Changing a minibinder against CheB, round by round

The target was the chemotaxis protein CheB from Polynucleobacter sphagniphilus.

Target sequence: MPLLVGLKLWRHYFLNLNADFSIPIICVQHISNGFLVRMLDWLQSMTNLKVEIAQEKGVPMAGHLYFPPEGKHLEIGVDGGFRISSPSPGEIYCPNIDKLFASVAESCPSSSVGVILSGMGRDGAIGLKKIFDSGGDTIAQDETSSIIFGMPAAAIELGGVCHVMSVVQIADYLNGLQPYSRAKYNTNSLQPY

Starting binder: MSDAELLRLLKPFVRRSEERGVQVLDVLFVGEDRFLIIYERAGEVRVAEFTPESFEEAVRRLQ

Predicted complex (target, then binder):
Amino acid sequence: MPLLVGLKLWRHYFLNLNADFSIPIICVQHISNGFLVRMLDWLQSMTNLKVEIAQEKGVPMAGHLYFPPEGKHLEIGVDGGFRISSPSPGEIYCPNIDKLFASVAESCPSSSVGVILSGMGRDGAIGLKKIFDSGGDTIAQDETSSIIFGMPAAAIELGGVCHVMSVVQIADYLNGLQPYSRAKYNTNSLQPY
Amino acid sequence: MSDAELLRLLKPFVRRSEERGVQVLDVLFVGEDRFLIIYERAGEVRVAEFTPESFEEAVRRLQ
């Protein structure tokens, strides 16, 4: 089953996903305490994906968009289920993007698409390379569309990036991916099939 | 304000902020016309919240 990881909140990106987009998405976003629920409530208004906070015994499901609980790391276990953990003392970033990407590289490498977007620092670059080395697809946001060309630049420098794309191009690319399971959608129907 | 116009303001704002000792870490949307700028100044991480209008005014004052 295809799995998208590392996507950040960019409103144009979610507005450009097809209405029937169903590939499960796991997103890690560095965000200050107290803002997660507000951000997710707004994001839910912009997408047909079910936006939710991942739970320890959960499994990524088609049509869902998952975030780690506030103050916790989120990983994918080898059984394909969510693993949620507390940060160790001294960790600077939680949730940590490298932890998620490394876990995806180990559990479902060749069926993964890793995406690293605008933001300061280098978190995610090493993990994205692990996805690349394990046969997964990898995308970094280009400099022109990046507000802060930090993490994407680090990923490109490390050599673990298959594609360098604008935010709009990333959305188009993801819309073109084959879903693991697919239902035909009639655009004139009042009800989905 | 279009997202393209906002991006055109945000990129120079990030550069000018760095020249003044403020490192922008990220920009996050939390509403239709609301976004956060997450930044570091003097070793402390802080959050500023903007509308497009209040951001445009802040950009003018920075000039």

All structures and binding effects described here were predicted by computer, not measured at the bench.

Round 1 combined D3R and L25A. The binder's D3 had formed a salt bridge with target R11 and a hydrogen bond with H12, while L25 packed on target M120 and hydrogen-bonded to it backbone to backbone. The pair came out behind in the prediction, with no reliable bound structure. An arginine facing R11 might be repelled, and alanine offers less packing surface, but either swap could have been responsible.

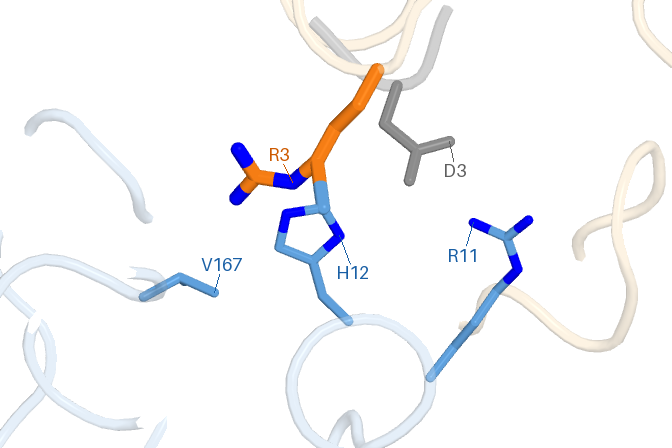
D3R near target R11 and H12, with the old side chain gray, the new one orange and target residues blue. In every panel, a dashed line is a polar contact in that particular model; the description keeps to bonds found in a majority of the models.

Round 2 tried G31V, at a glycine that only grazed target W42. The prediction was level with the parent sequence, which stayed. Valine packed on W42, but the binder's F29 lost that contact, and such trades may have cancelled out.

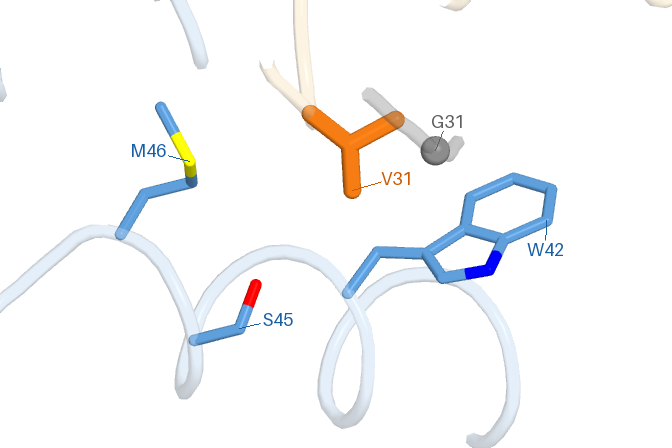
G31V beside target W42, S45 and M46.

Round 3 paired L25Q, at the contact with target M120, with V47S, whose valine had packed on target F35. The result was a tie, and neither was kept. Glutamine preserved the packing and the backbone hydrogen bond, which needs no particular side chain, while serine only brushed target S32 and F35.

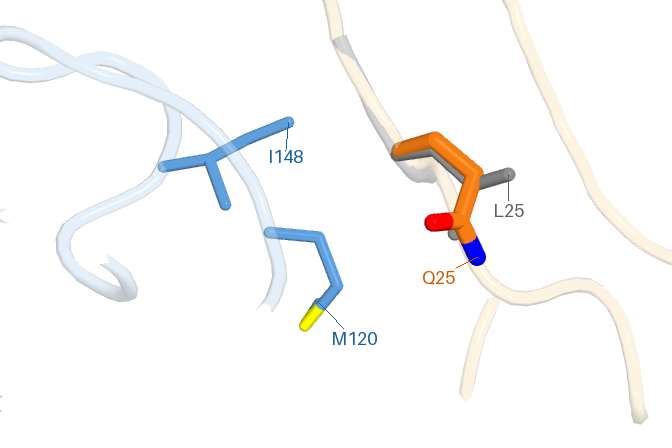
L25Q with target M120 and I148.

In round 4, V24A shortened a side chain resting on target I148. The prediction hardly moved, and valine stayed. Alanine nearly lost touch with I148, though new hydrogen bonds to target S146 and W42 elsewhere may have compensated.

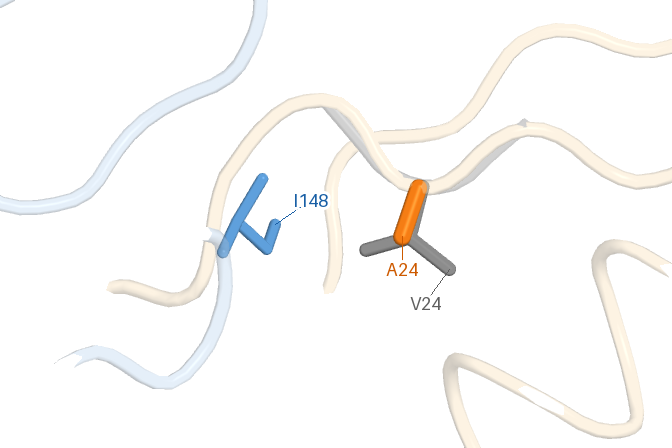
V24A next to target I148.

Round 5 brought V24Y, F29Y and V30I. On the target, V24 had touched I148, F29 had nestled against W10, R11 and W42, and V30 had met R38. This variant fell behind in the prediction and could not be placed with confidence. Added bulk or a buried tyrosine hydroxyl might explain it, but the effects could not be separated.

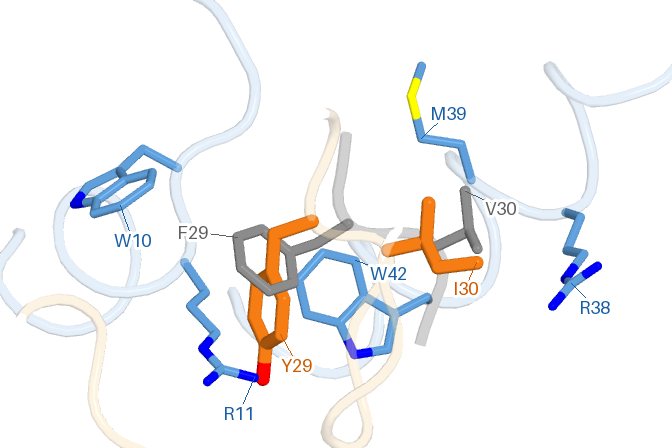
F29Y and V30I laid onto the earlier pose, with target W10, R11, R38, M39 and W42.

Round 6 made the single swap L28V, where leucine had packed on target Q29 and I31. It came out ahead in the prediction and became the parent sequence. Valine packed on target Q29 and M39. Its compact, beta-branched side chain favors strands and may have suited this stretch of the binder's first strand.

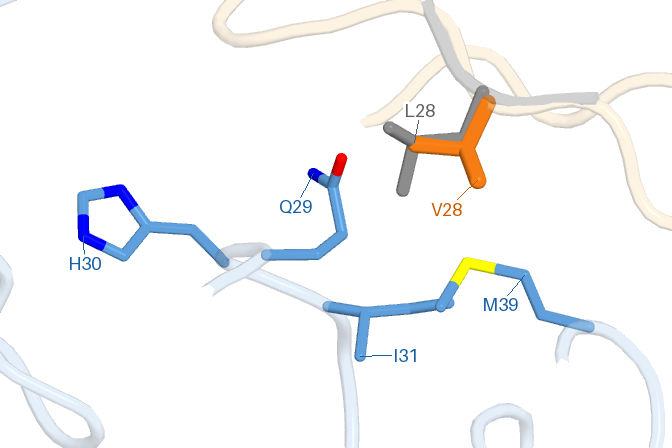
L28V among target Q29, H30, I31 and M39.

Round 7 joined D3T, D26K and F29Y. Besides the contacts of D3 with target R11 and H12, and of F29 with target W10, R11 and W42, this involved D26, which formed a salt bridge with target K8 and a hydrogen bond with Q29. The prediction put the trio far behind, without a dependable pose. Losing both acids and placing a lysine near K8 probably spoiled the charge pairing.

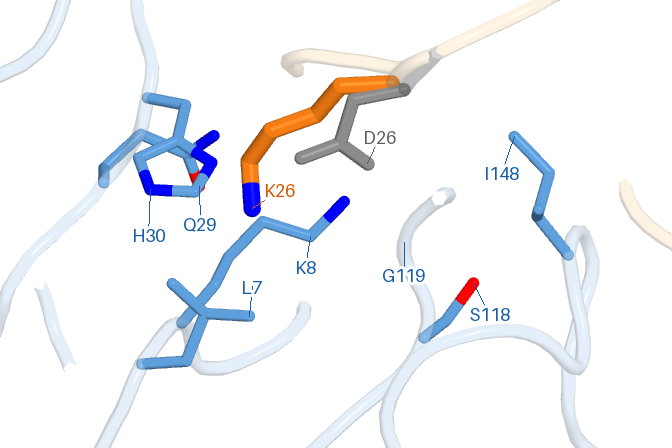
D26K laid onto the earlier pose, near target K8, Q29 and H30.

Round 8 tested L7H and V24L. The binder's L7 had packed on target W10 and I147, and V24 on I148. Together they came out behind in the prediction. Histidine touched target S145 and I147 but not W10, and L24 still reached I148 while the binder's V14 no longer did. A polar ring may have fitted this greasy patch poorly, or the longer leucine may have crowded its neighbor.

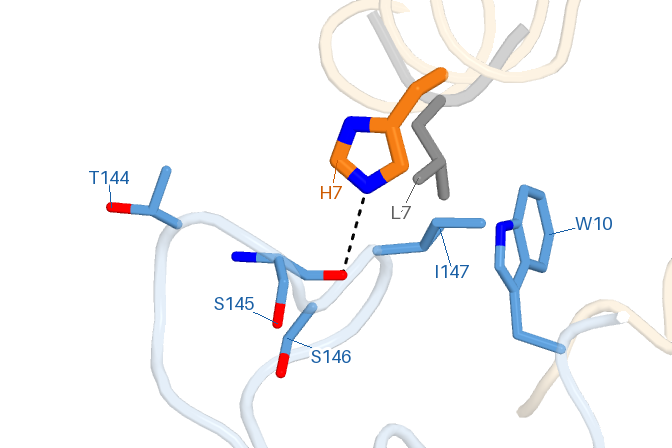
L7H with target W10, S145 and I147.

Round 9 combined E18H and V47T. Glutamate had scarcely reached target M120, and valine had lain against target F35. The pair moved ahead in the prediction, and both were carried forward. Histidine made no lasting contact, while threonine kept the F35 packing and added a hydrogen bond to target S32. Having both a methyl and a hydroxyl, it could plausibly do what the earlier serine had not, although its share of the gain was not isolated.

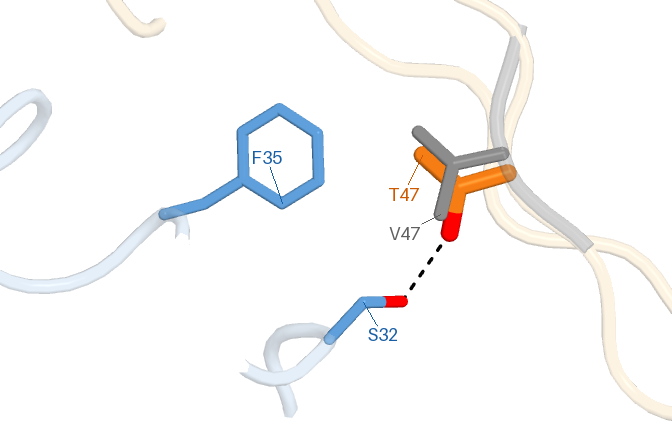
V47T beside target S32 and F35.

Round 10 changed only D26, the partner of target K8 and Q29, through D26L. This landed far behind in the prediction, and no trustworthy complex emerged. Leucine is similar to aspartate in shape but can form neither the salt bridge nor the side-chain hydrogen bond, suggesting that this polar pairing anchored the binder.

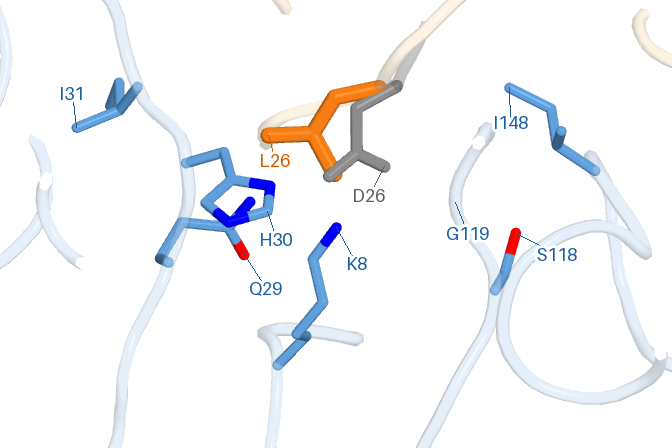
D26L laid onto the earlier pose, near target K8, Q29 and H30.

Round 11 grouped L10F, D26V and V30I. The old residues had contacted the target at I147, at K8 and Q29, and at R38 and M39, respectively. The variant came out far behind in the prediction, its placement uncertain. Losing the aspartate was a likely sufficient cause, so little could be learned about the other swaps.

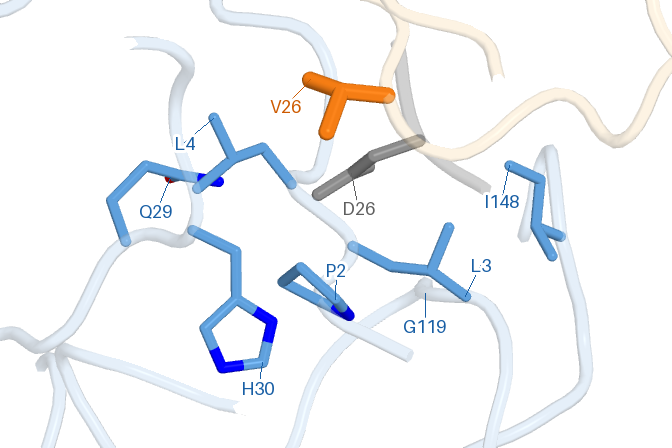
D26V with target residues including Q29, H30, G119 and I148.

Round 12 tried P52I in the binder's second helix, where proline had no stable contact with the target. The prediction placed it ahead, and it joined the parent sequence. Isoleucine made no stable contact either. Elsewhere, the binder's L6 gained packing on target R11 and K11 on target I147, while V30 lost target R38. The benefit may have come through the binder's fold, but the contacts did not clearly explain it.

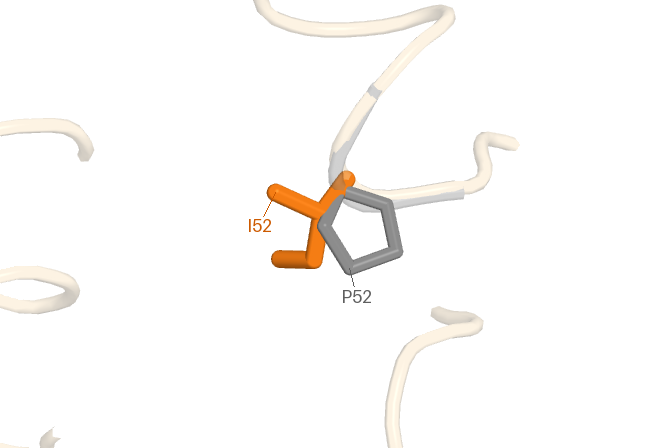
P52I, with no target residue close enough to draw.

Round 13 made A58E in the same helix, at another residue without a steady target partner. It drew level in the prediction and was dropped. Glutamate found no partner either, which probably explains the indifference.

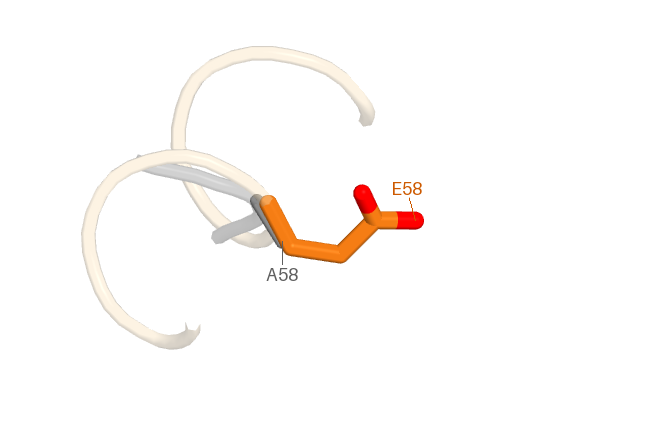
A58E, with no target residue within drawing range.

Round 14 paired F29Y with V30K. The phenylalanine had sat against target W10, R11 and W42, and the valine against M39. Far behind was where the prediction left them, with no convincing pose. Lysine may have been unwelcome beside the target's hydrophobic M39 and positive R38. Every variant containing F29Y had fared poorly, though it was never tried alone.

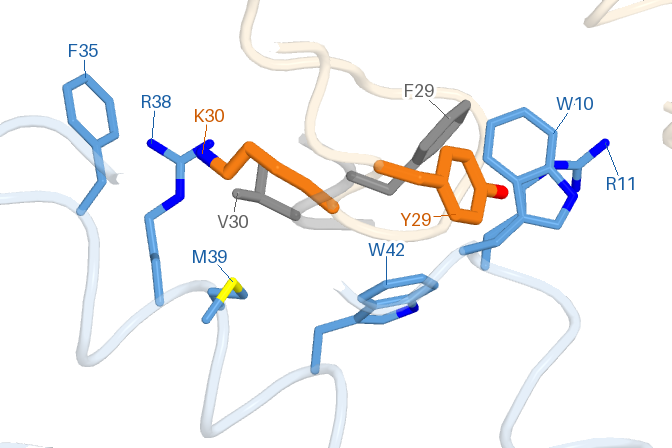
F29Y and V30K laid onto the earlier pose, with target W10, R11, R38, M39 and W42.

Round 15 tested E32D, at a loop residue whose backbone hydrogen-bonded to target R11. The prediction was essentially unchanged, so glutamate remained. Aspartate kept that bond and added one to target W42, perhaps offset by the binder's L6 losing its contact with R11.

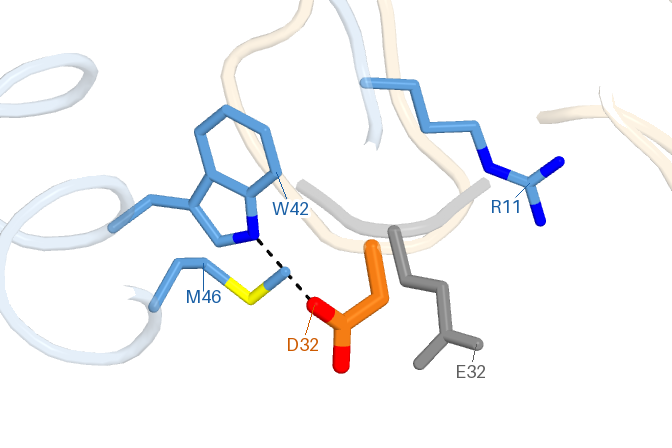
E32D near target R11, W42 and M46.

Round 16 combined P12L, V30I and I38Q. Proline had no consistent target contact, valine packed on target M39, and isoleucine just skimmed target H30, I31 and S32. The set came out ahead in the prediction and became the parent sequence. L12 made no steady contact, and I30 still packed on M39. Glutamine packed on target I31 and hydrogen-bonded to the backbones of H30 and S32 and to S32 itself. Its amide seemed well matched to this loop, but removing a proline from the first helix could also have helped.

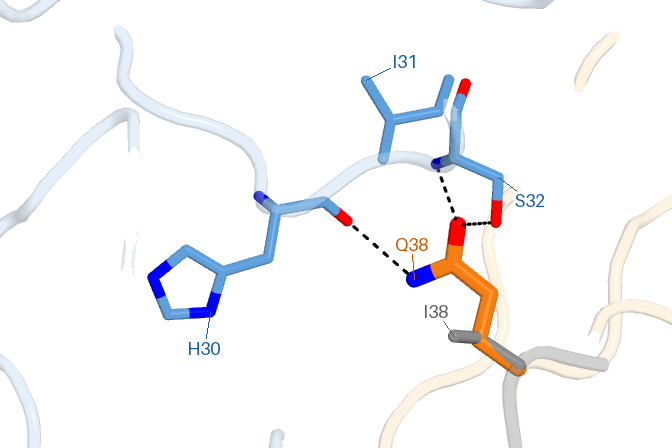
I38Q against target H30, I31 and S32.

Round 17 tried F35M and R41E, both at binder positions lacking steady target contact. They came out even in the prediction and were not kept. Neither new residue engaged the target, so there was probably little to gain or lose.

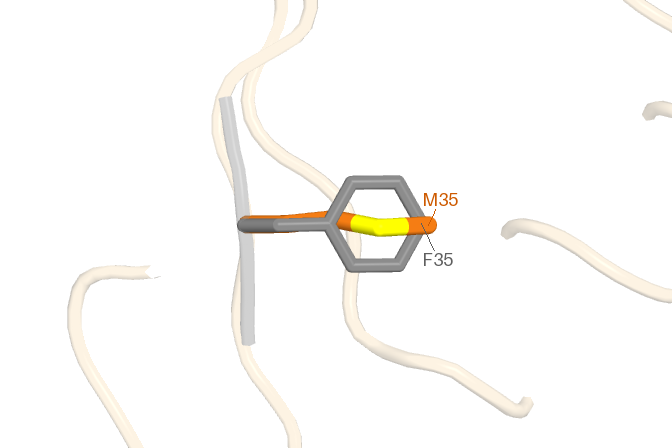
F35M, with no target residue near enough to show.

The best design overall was the one from round 16, carrying P12L, E18H, L28V, V30I, I38Q, V47T and P52I. It came out far ahead of the starting binder in the prediction, with a confidently modelled interface.

Final binder: MSDAELLRLLKLFVRRSHERGVQVLDVVFIGEDRFLIQYERAGEVRTAEFTIESFEEAVRRLQ

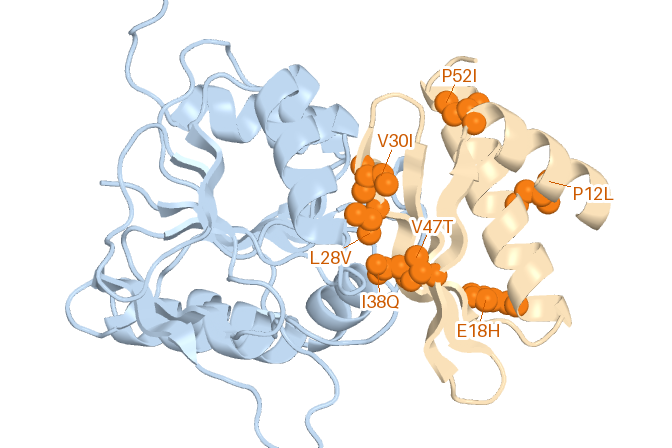
The final complex, with the target pale blue, the binder pale orange and side chains that differ from the start as orange spheres.

Against this target, the predictions favored an interface centered on the binder's first strand. The clearest need was aspartate at binder position 26, facing target K8 and Q29. Around it, they favored a backbone at 25 that pairs with target M120, valine at 28, phenylalanine at 29 against target W10, R11 and W42, and valine or isoleucine at 30 against M39. The binder's L7, L10, V14, V24 and V27 supplied hydrophobic cover for target I147 and I148, while D3 and E49 paired with target R11 and R38, although most of these were never tested singly.

The favored designs also offered hydrogen-bonding side chains to the target's H30 to S32 loop, with glutamine at binder position 38 and threonine at 47, and replaced the helix prolines at 12 and 52. Of these, only P52I was tested alone. The predictions argued most firmly against replacing D26 with a hydrophobic residue. On evidence from combined swaps, they also discouraged positive charges at 3, 26 or 30, tyrosine at 29, and histidine at 7 together with leucine at 24.